Substitutions in a nanobody directed at an FCP1 homology domain

The target was an FCP1 homology domain-containing protein from the Patescibacteria group, of which the sequence used may represent a single domain. Its site comprised an exposed strand, neighbouring helices and loops, and a scattering of lysines. All structures and binding effects described here were computed, not measured.

Target sequence: MPKKILKVGFDLDGVILYNPARIVRPITSVIKRVLLHKKGLIFYYPKSHWEKTFWRILHLSSFITAPGLSDLVDLAKSGKIEAYIITARFDFLKNDFHSWIKKINGDKFLKGYYHNSKNEQPHIFKEKMIKKLNLDIYVEDNWDIVNYLEKKNFEDGNKQRKIVWIYNFFDRQIKYKDRFPILRSAIKMIRTNYLT

Starting nanobody (VHH) sequence: DVQLVESGGGLVQPGGSLRLSCAASGRTSSIDTMGWFRQAPGKEREFIGAINLLFGRTYYAVSEKGRFTISRDNSKNTLYLQMNSLRPEDTAVYYCAAREGFVRGGRESFYDYWGQGTLVTVSS

The predicted pose of the binder on its target:
């Protein structure tokens, strides 16, 4: 049988790049649950000029590529996977996203890339793109999004799509079978489990 | 949102050439991909090719044999389709399409914005 080419999607922040907002998100989630009595998955869209400026500063500090990016590039160039980058960064950050795609030479290894041009809720946008691209594997750093996507896979009866989690220091206690500390480890899992 | 308007269609004799234009307006800064499709009478809409606007790289349908060339004018938000050595089977309505983000592929469902189409008739 000819082998199906594996379609793998990657989040930008926290997966391809370091994402300092990962430190802030666990704290703000606790604050929302405890102090504001909020439940469910709601992502804040910055509305004021100062909020947008703060958001920009947070994302500009993502200036280091993750360990394992070269492994991803080699795997994609070999033709063994189709690699996609999907960012939920809001539209006012699109130029920064495009700059990163150029900096990593995305045209050399990516089958596609998308940004959140309509400012959809990140989990909704990512679910839509995973389905539209028919991804086999999606790599994500935000636990709330991973949990949401796993729930959606179960509801849809999709036992084959894998949601991979890149955890950080603050959330490493959460149990999940497809979890890894860095991109390199996730790429190694993909190579070992799906391509040999 | 984004509006696409094709122009340049018309009647042309076999062996002739024609250049189609697609002018994009509205929120065009969000568009990363523009492409051309066509639909002959009684047939499904078919992908011709597209351009990745971030890198300026064109790609074409596997069935495309080199008679058509896609280009753009960055300063005018305009996409072109140069068609050479035209044949009667090239008679179709030609559509410009665009999307936010990039995917290498020619599925209609990948494209979010569409023009009205311009008719190209190749006949003696």
């Amino acid at each position: 049988m000819p082998k199906k080419i594996l379609k793998v999607g990657f989040d930008l922040d926290g997966v391809i790049l370091y994402n300092p907002a990962r430190i802030v998100r666990p704290i703000t989630s606790v604050i929302k649950r405890v102090l504001l009595h909020k439940k469910g998955l709601i992502f804040y869209y910055p509305k004021s000029h100062w909020e947008k400026t703060f958001w920009r500063i947070l994302h500009l500090s993502s200036f280091i590529t993750a360990p394992g990016l070269s492994d991803l590039v080699d795997l994609a160039k070999s033709g063994k996977i189709e690699a996609y980058i999907i960012t939920a960064r809001f539209d006012f950050l699109k130029n920064d996203f495009h700059s990163w795609i150029k900096k990593i030479n995305g045209d050399k290894f990516l089958k596609g890339y998308y940004h959140n041009s309509k400012n959809e809720q990140p989990h909704i946008f990512k679910e839509k793109m995973i389905k539209k691209l028919n991804l086999d594997i999606y790599v994500e750093d935000n636990w709330d999004i991973v949990n949401y996507l796993e729930k959606k896979n179960f509801e849809d009866g999709n036992k084959q799509r894998k949601i991979v989690w890149i955890y950080n220091f603050f959330d490493r206690q959460i149990k999940y079978k497809d979890r890894f500390p860095i991109l390199r480890s996730a790429i190694k899992m993909i190579r070992t489990n799906y391509l040999t | 949102d984004v509006q696409l308007v094709e122009s340049g269609g018309g009647l042309v004799q076999p062996g002739g050439s024609l250049r189609l234009s697609c002018a994009a307006s509205g929120r065009t800064s969000s568009i990363d991909t523009m492409g051309w499709f066509r639909q002959a009478p009684g047939k499904e809409r078919e992908f011709i090719g597209a351009i990745n606007l971030l890198f300026g790289r064109t790609y074409y349908a596997v069935s495309e044999k080199g008679r058509f060339t896609i280009s753009r004018d960055n300063s005018k938000n305009t996409l072109y389709l140069q068609m050479n050595s035209l044949r009667p089977e090239d008679t179709a309505v030609y559509y410009c399409a665009a999307r936010e983000g990039f995917v290498r592929g020619g599925r209609e469902s990948f494209y979010d914005y569409w023009g009205q189409g311009t008719l190209v008739t190749v006949s003696s």

Residues were numbered sequentially along each chain, not by an antibody scheme. Initially, the binder's CDR2 loop lay against the target helix bearing His98, Ile101 and Lys102, CDR3 ran along the target strand from Gly112 to Tyr114, and CDR1 reached target Asp91 and Ser117. Each mutant was made from, and compared with, the best design so far, termed the parent.

1. The first mutant combined L54Q and Y113W. Binder Leu54 had rested against target His98, Ile101, Lys102 and Tyr113, while the binder's own Tyr113 hydrogen-bonded to target Lys118. With both substitutions present, the binder's hold was predicted to loosen greatly. No reliable pose emerged. A polar glutamine may have suited the leucine's largely nonpolar seat poorly, although the tryptophan could also have been responsible.

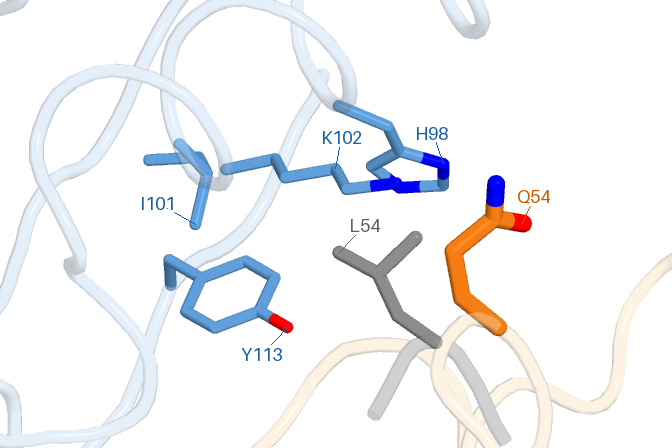
L54Q beside target His98, Ile101, Lys102 and Tyr113, with the old side chain gray, the new one orange and target residues blue. Here and below, any dashes link polar atoms that lie close in one sampled model; only those that persist from model to model count as bonds in the text.

2. F102Y, R104K and S109G altered CDR3. Binder Phe102 had lain against target Gly112 and Tyr113, pairing backbones with the latter; Arg104 had paired likewise with target Lys111, and the Ser109 backbone had bonded to target Lys132. Together the substitutions favored predicted binding, and this mutant became the parent. Both pairings survived, Lys104 exchanged packing against Lys111 for a further backbone hydrogen bond, and Gly109 only grazed Lys132. Better bonding along the strand may have helped, but no substitution was isolated.

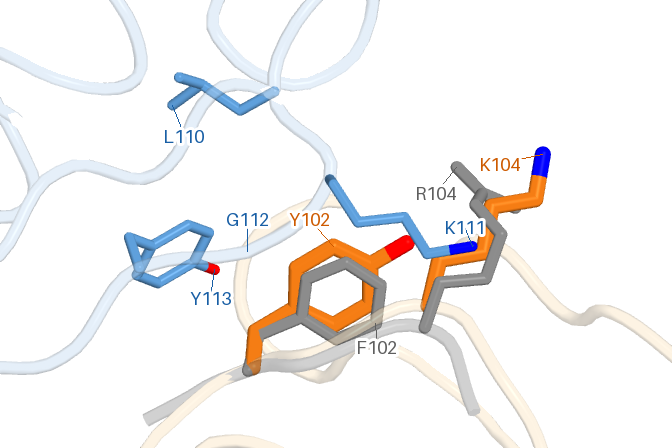
F102Y and R104K beside target Lys111, Gly112 and Tyr113.

3. I31D and V103N replaced an isoleucine that brushed target Lys94 and a valine packed against target Tyr84 and Tyr114. When they were applied, computed binding went down. Asp31 made only glancing contacts, Asn103 hydrogen-bonded to Tyr114 in place of the packing, and binder Asp32 lost its salt bridge to Lys94. Possibly the new polar bond could not repay those losses.

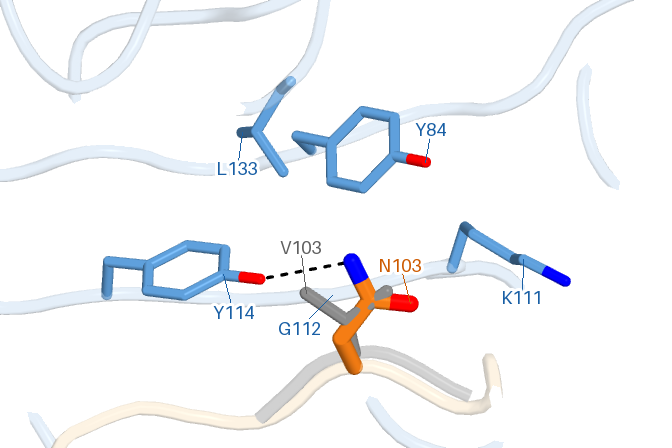
V103N among target Tyr84, Tyr114 and Leu133.

4. S29F replaced a CDR1 serine whose backbone hydrogen-bonded to target Lys94. The prediction flagged it as probably looser than the parent. Phe29 kept that bond, while binder Glu100 and Val103 lost packing against target Ser117 and Tyr84, respectively. The local contacts did not explain the decline.

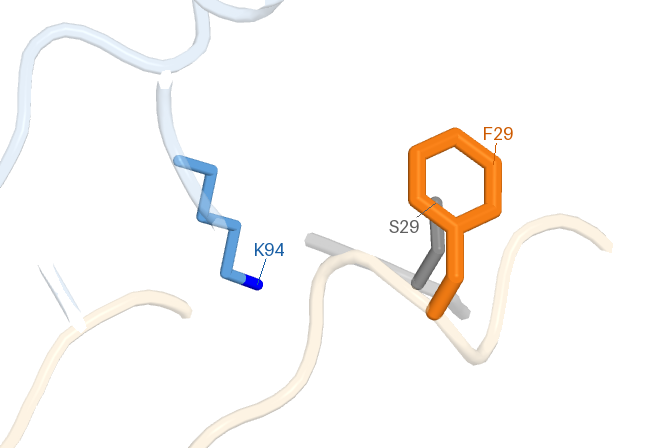
S29F beside target Lys94.

5. S30R, D32N and G101S came together. Binder Ser30 and Gly101 had scarcely met the target, whereas Asp32 formed a salt bridge with target Lys94 and a hydrogen bond with target His98. In predicted binding, the set fell far below the parent. The binder could not be placed with confidence. Removing an acid and adding an arginine near Lys94 may have spoiled the charge match.

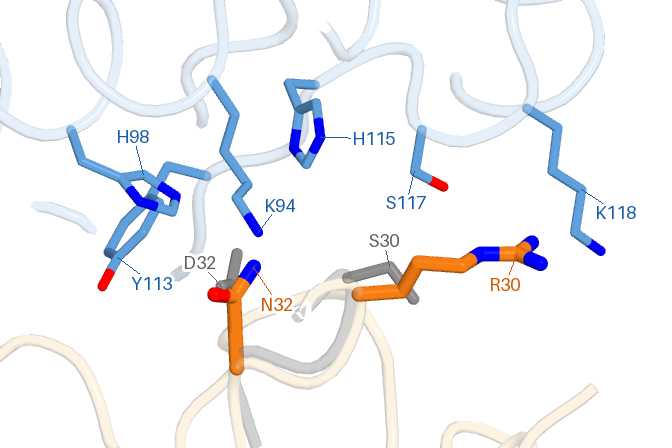
D32N and S30R near target Lys94, His98 and His115.

6. E100D and G105D changed a glutamate that packed against and hydrogen-bonded to target Ser117, and a glycine with no steady partner. With them, the model suggested, the binder might well bind more avidly, and both were carried forward. Asp100 retained Ser117, adding a salt bridge to target Lys118 and a backbone hydrogen bond to target His115; Asp105 remained free. Binder Asp32 also bonded to His115, and binder Phe110 settled against target Lys132 and Leu133. The shorter acid plausibly fitted better, though the added negative charge may also have contributed.

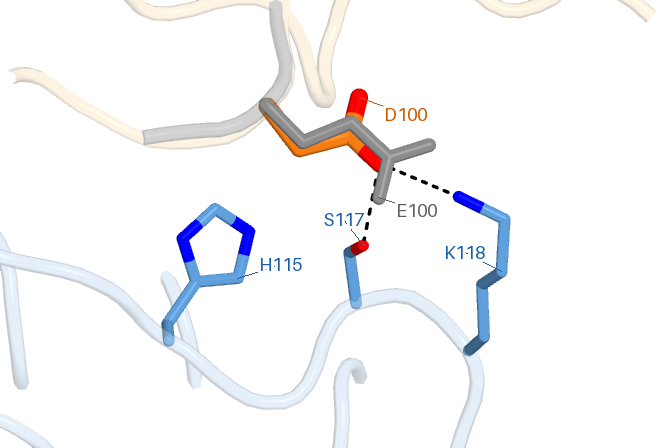
E100D beside target His115, Ser117 and Lys118.

7. N52W, Y102I and V103N all faced the target strand, where binder Asn52 had hydrogen-bonded to Tyr113, binder Tyr102 had covered Gly112 and Tyr113, and binder Val103 had met Tyr114. With all three present, the modelled hold loosened sharply. No dependable pose was obtained. Crowding by tryptophan or lost packing along the strand could each have been the cause.

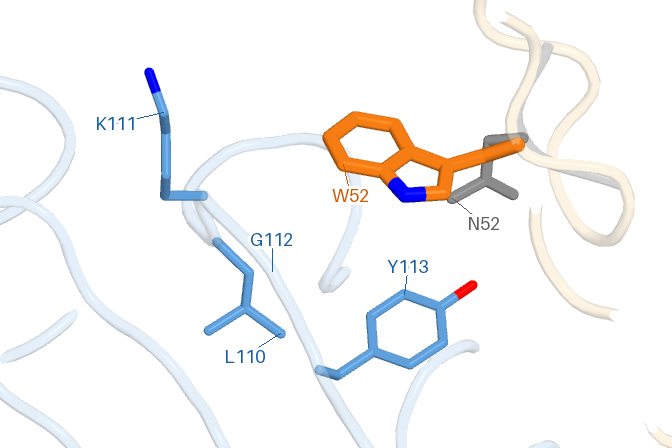
N52W laid onto the parent's pose, near target Lys111, Gly112 and Tyr113.

8. Y111F removed the hydroxyl from a binder tyrosine that had no lasting target contact. This CDR3 substitution strongly disfavored predicted binding. Phe111 was equally unengaged, but the pose shifted, and binder Asp32 lost its bond to target His115 and Val103 its packing against target Tyr114. The hydroxyl may have supported the loop's shape from within.

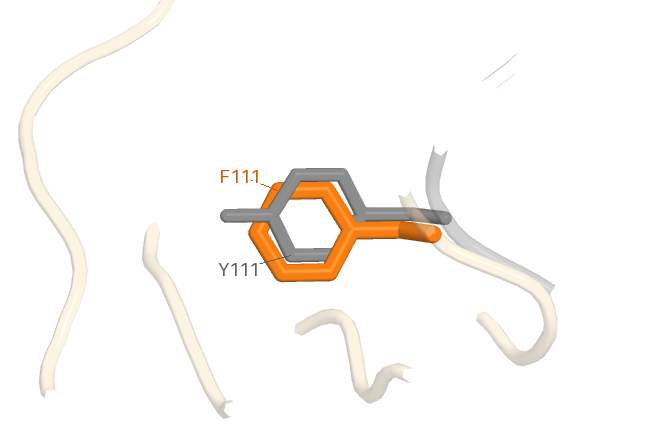
Y111F, with the parent laid onto the mutant's pose and no target residue near enough to draw.

9. D32Y and G109D replaced an aspartate hydrogen-bonded to target His98 and His115 and a glycine that skimmed target Lys132. On their introduction, predicted binding fell. Yet Tyr32 kept both bonds and packed against both histidines and target Tyr113, further contacts appeared elsewhere, and Asp109 still skimmed Lys132. The richer contacts did not account for the result; losing the glycine's flexibility was one possible cost.

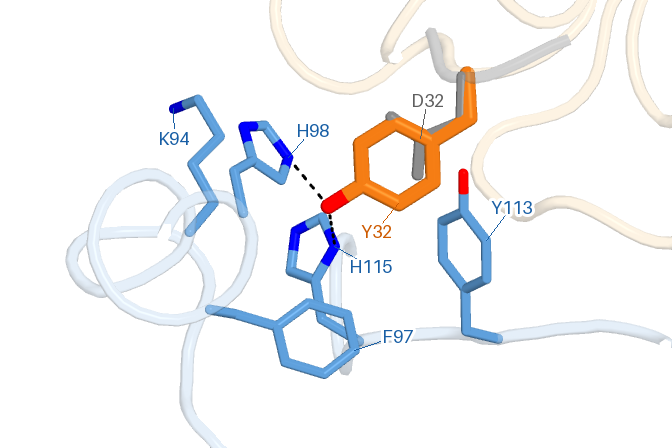
D32Y among target Lys94, His98, Tyr113 and His115.

10. L54I exchanged the leucine seated on target His98, Ile101, Lys102 and Tyr113 for its isomer. The mutant was marked as probably a looser binder than the parent in the model. Ile54 retained only His98, and binder Val103 lost its packing against target Tyr114. Shape apparently mattered beyond hydrophobicity, with a side chain branched nearer the backbone covering less of the helix.

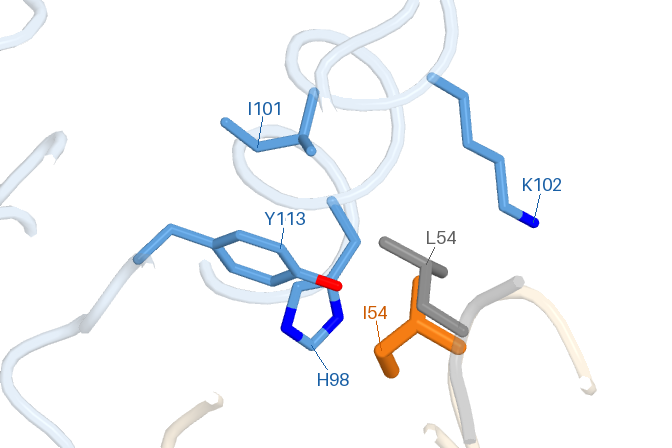
L54I beside target His98, Ile101, Lys102 and Tyr113.

11. S30D placed an acid where serine had lightly touched target Lys94 and His115. Its predicted binding matched that of the parent. Asp30 bonded to Lys94 through its backbone, without a salt bridge, while binder Asp32 lost its bond to His115. The gain and loss may have cancelled.

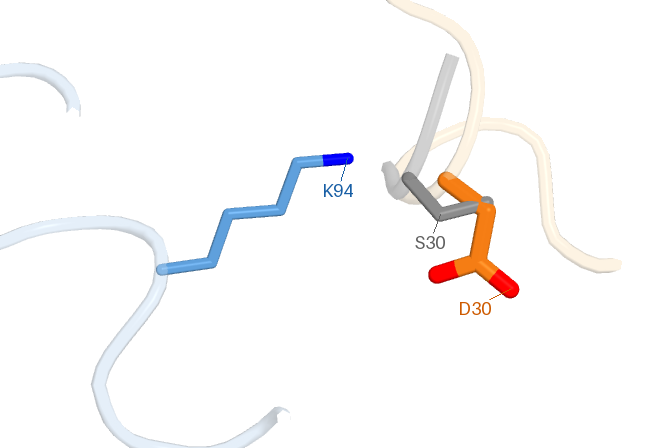
S30D beside target Lys94.

12. F55L and Y102M removed two aromatic rings. Binder Phe55 had contacted target Ile101, Lys102, Gly106 and Asp107, and Tyr102 had paired with the target strand. With these substitutions, the binder was expected to bind far less avidly. Leu55 packed only against target His98; Met102 met target His98, Ile101 and Tyr113 but lacked the backbone pairing; and binder Leu54 left Ile101 and Lys102. One or both rings probably kept the loops aligned.

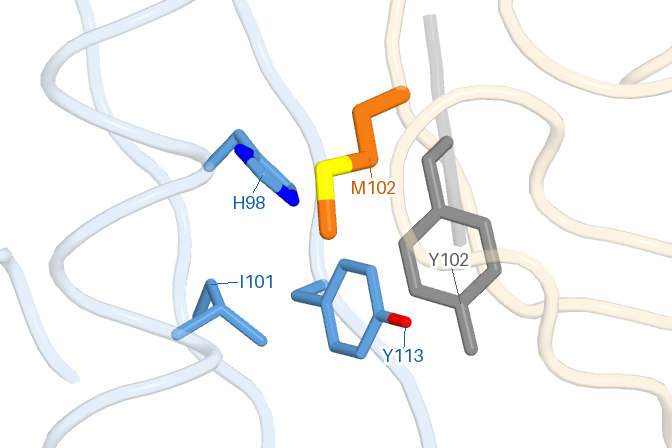
Y102M near target His98, Ile101 and Tyr113, with the parent laid onto the mutant's pose.

13. R99Q neutralized a CDR3 arginine that had no steady target contact in the parent. Provided it was present, the binder's hold was predicted to tighten greatly, and the mutant became the parent. Gln99 found no partner either, and binder Asp32 and Asp100 lost contacts with target His115 and Ser117, respectively, so contacts did not explain the gain. Arg99 had lain near target Lys132 in the starting design, which made relief of charge repulsion a plausible reason.

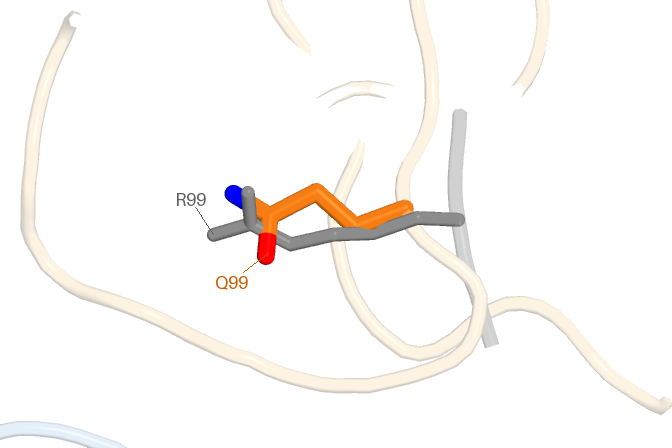
R99Q, with no target residue near enough to draw.

14. S29P put proline in place of the serine whose backbone bonded to target Lys94. This CDR1 substitution had an essentially neutral influence on computed binding. Pro29 preserved the bond, which presumably did not require the serine side chain.

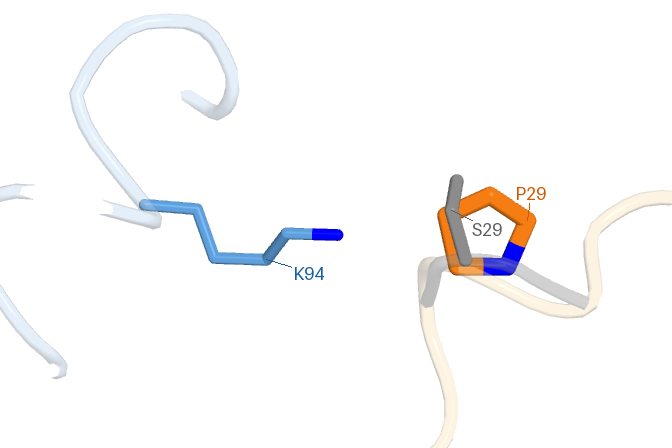
S29P beside target Lys94.

15. V103G deleted the side chain lying against target Tyr84 and Tyr114. When it was applied, predicted binding dropped steeply. Gly103 made only faint contact with the strand, binder Tyr102 lost packing against target Gly112, and binder Lys104 lost a hydrogen bond to target Lys111. Contacts regained with target Ser117 and Lys132 did not compensate. The valine likely both supplied nonpolar contact and steadied its neighbours.

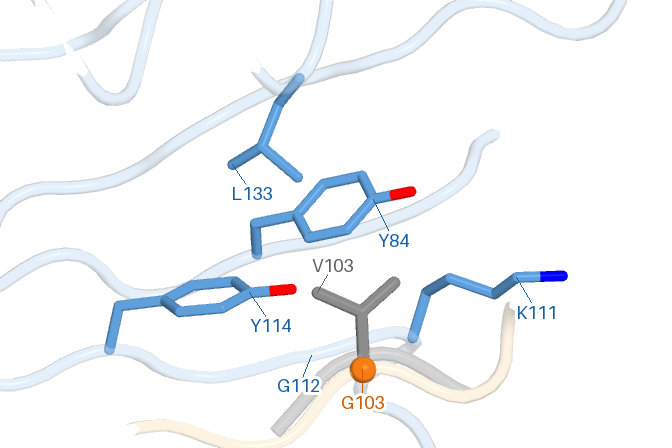
V103G among target Tyr84, Lys111, Gly112 and Tyr114.

16. S29Y again replaced the serine bonded through its backbone to target Lys94. The prediction flagged it as probably indistinguishable from the parent. Tyr29 kept the bond, although binder Phe110 lost packing against target Leu133. Tolerance of tyrosine, albeit in a later parent, argued against bulk alone as the explanation for S29F.

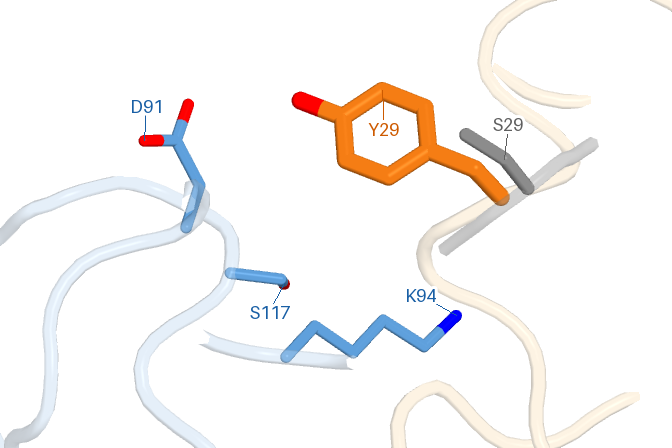
S29Y near target Asp91, Lys94 and Ser117.

17. D32E lengthened an acid that formed a salt bridge with target Lys94, hydrogen-bonded to target His98 and rested on target Tyr113. In modelled binding, the mutant stood about level with the parent. Glu32 kept the hydrogen bond and packed against His98, which perhaps offset the loss of the other contacts.

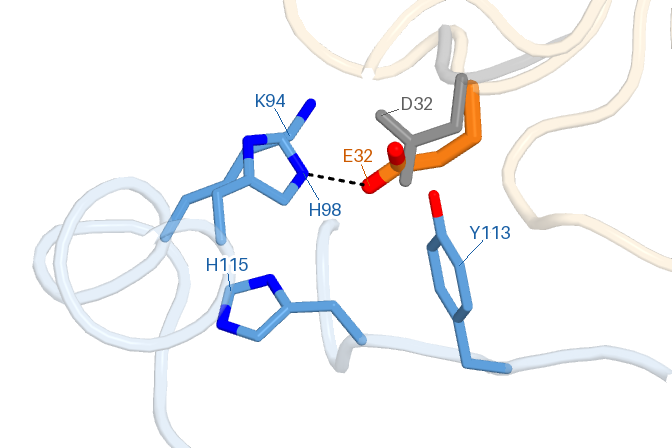
D32E among target Lys94, His98, Tyr113 and His115.

18. R27K, Y102F and D112K were combined. Binder Arg27 had bonded to the backbone of target Ser117, Tyr102 had paired with the strand, and Asp112 had formed a salt bridge with target Lys132. With this set, the model indicated, the binder might well bind less avidly. Phe102 preserved the strand contacts, but Lys27 had no steady partner, and Lys112 lost the bridge and lay against the like-charged target Lys118. The charge reversal was a likely, though unisolated, cause.

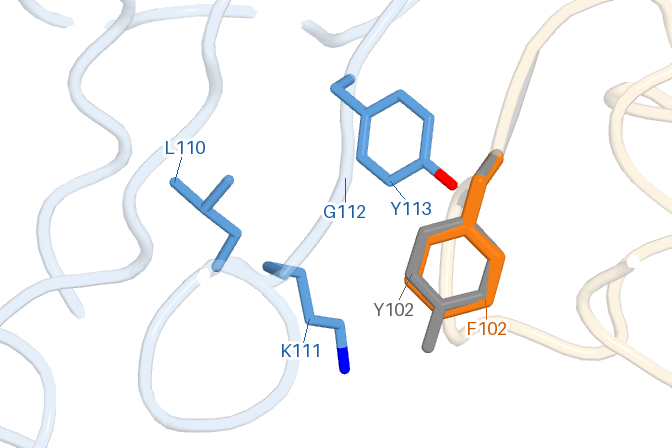
Y102F beside target Lys111, Gly112 and Tyr113.

The best design overall was mutant 13, which carried R99Q, E100D, F102Y, R104K, G105D and S109G, all in CDR3. It was predicted to bind far better than the starting design, with a confidently modelled interface.

Final sequence: DVQLVESGGGLVQPGGSLRLSCAASGRTSSIDTMGWFRQAPGKEREFIGAINLLFGRTYYAVSEKGRFTISRDNSKNTLYLQMNSLRPEDTAVYYCAAQDGYVKDGREGFYDYWGQGTLVTVSS

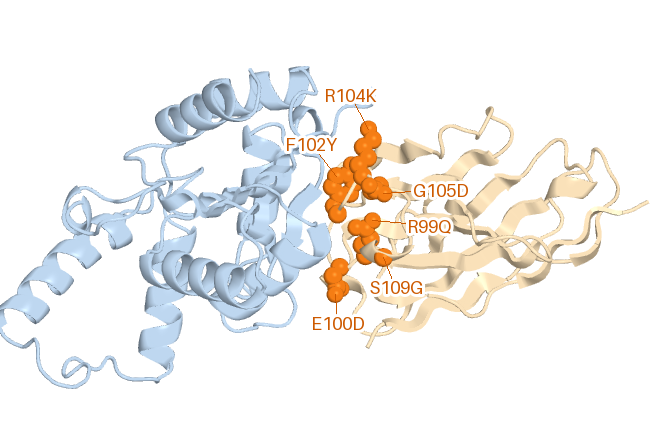
The final complex, with the target pale blue, the binder pale orange and side chains that differ from the start as orange spheres.

Taken together, the predictions favored a binder that packed closely on both helix and strand. On the helix, they preferred leucine at binder position 54, even over isoleucine, alongside Phe55. On the strand, they favored an aromatic residue at binder position 102 and valine at 103 against target Tyr84 and Tyr114, with the backbones of 102 and 104 paired to target Tyr113 and Lys111. The best design also retained hydrogen bonds from binder Arg27 and Asn52 and a salt bridge from binder Arg57 to target Asp107.

Around this core, the predictions favored less positive charge facing the target's lysines: in the binder, neutral glutamine at 99, aspartate at 100 and 105 (tested only together), aspartate at 112, and either acid at 32. Binder positions 29 and 30 tolerated some changes without benefit. The predictions argued against stripping the side chain from Val103 or the hydroxyl from binder Tyr111 and, on the weaker evidence of combined substitutions, against polar residues at 54 or 103, loss of the rings at 55 and 102, tryptophan at 52, and new positive charge at 30 or 112.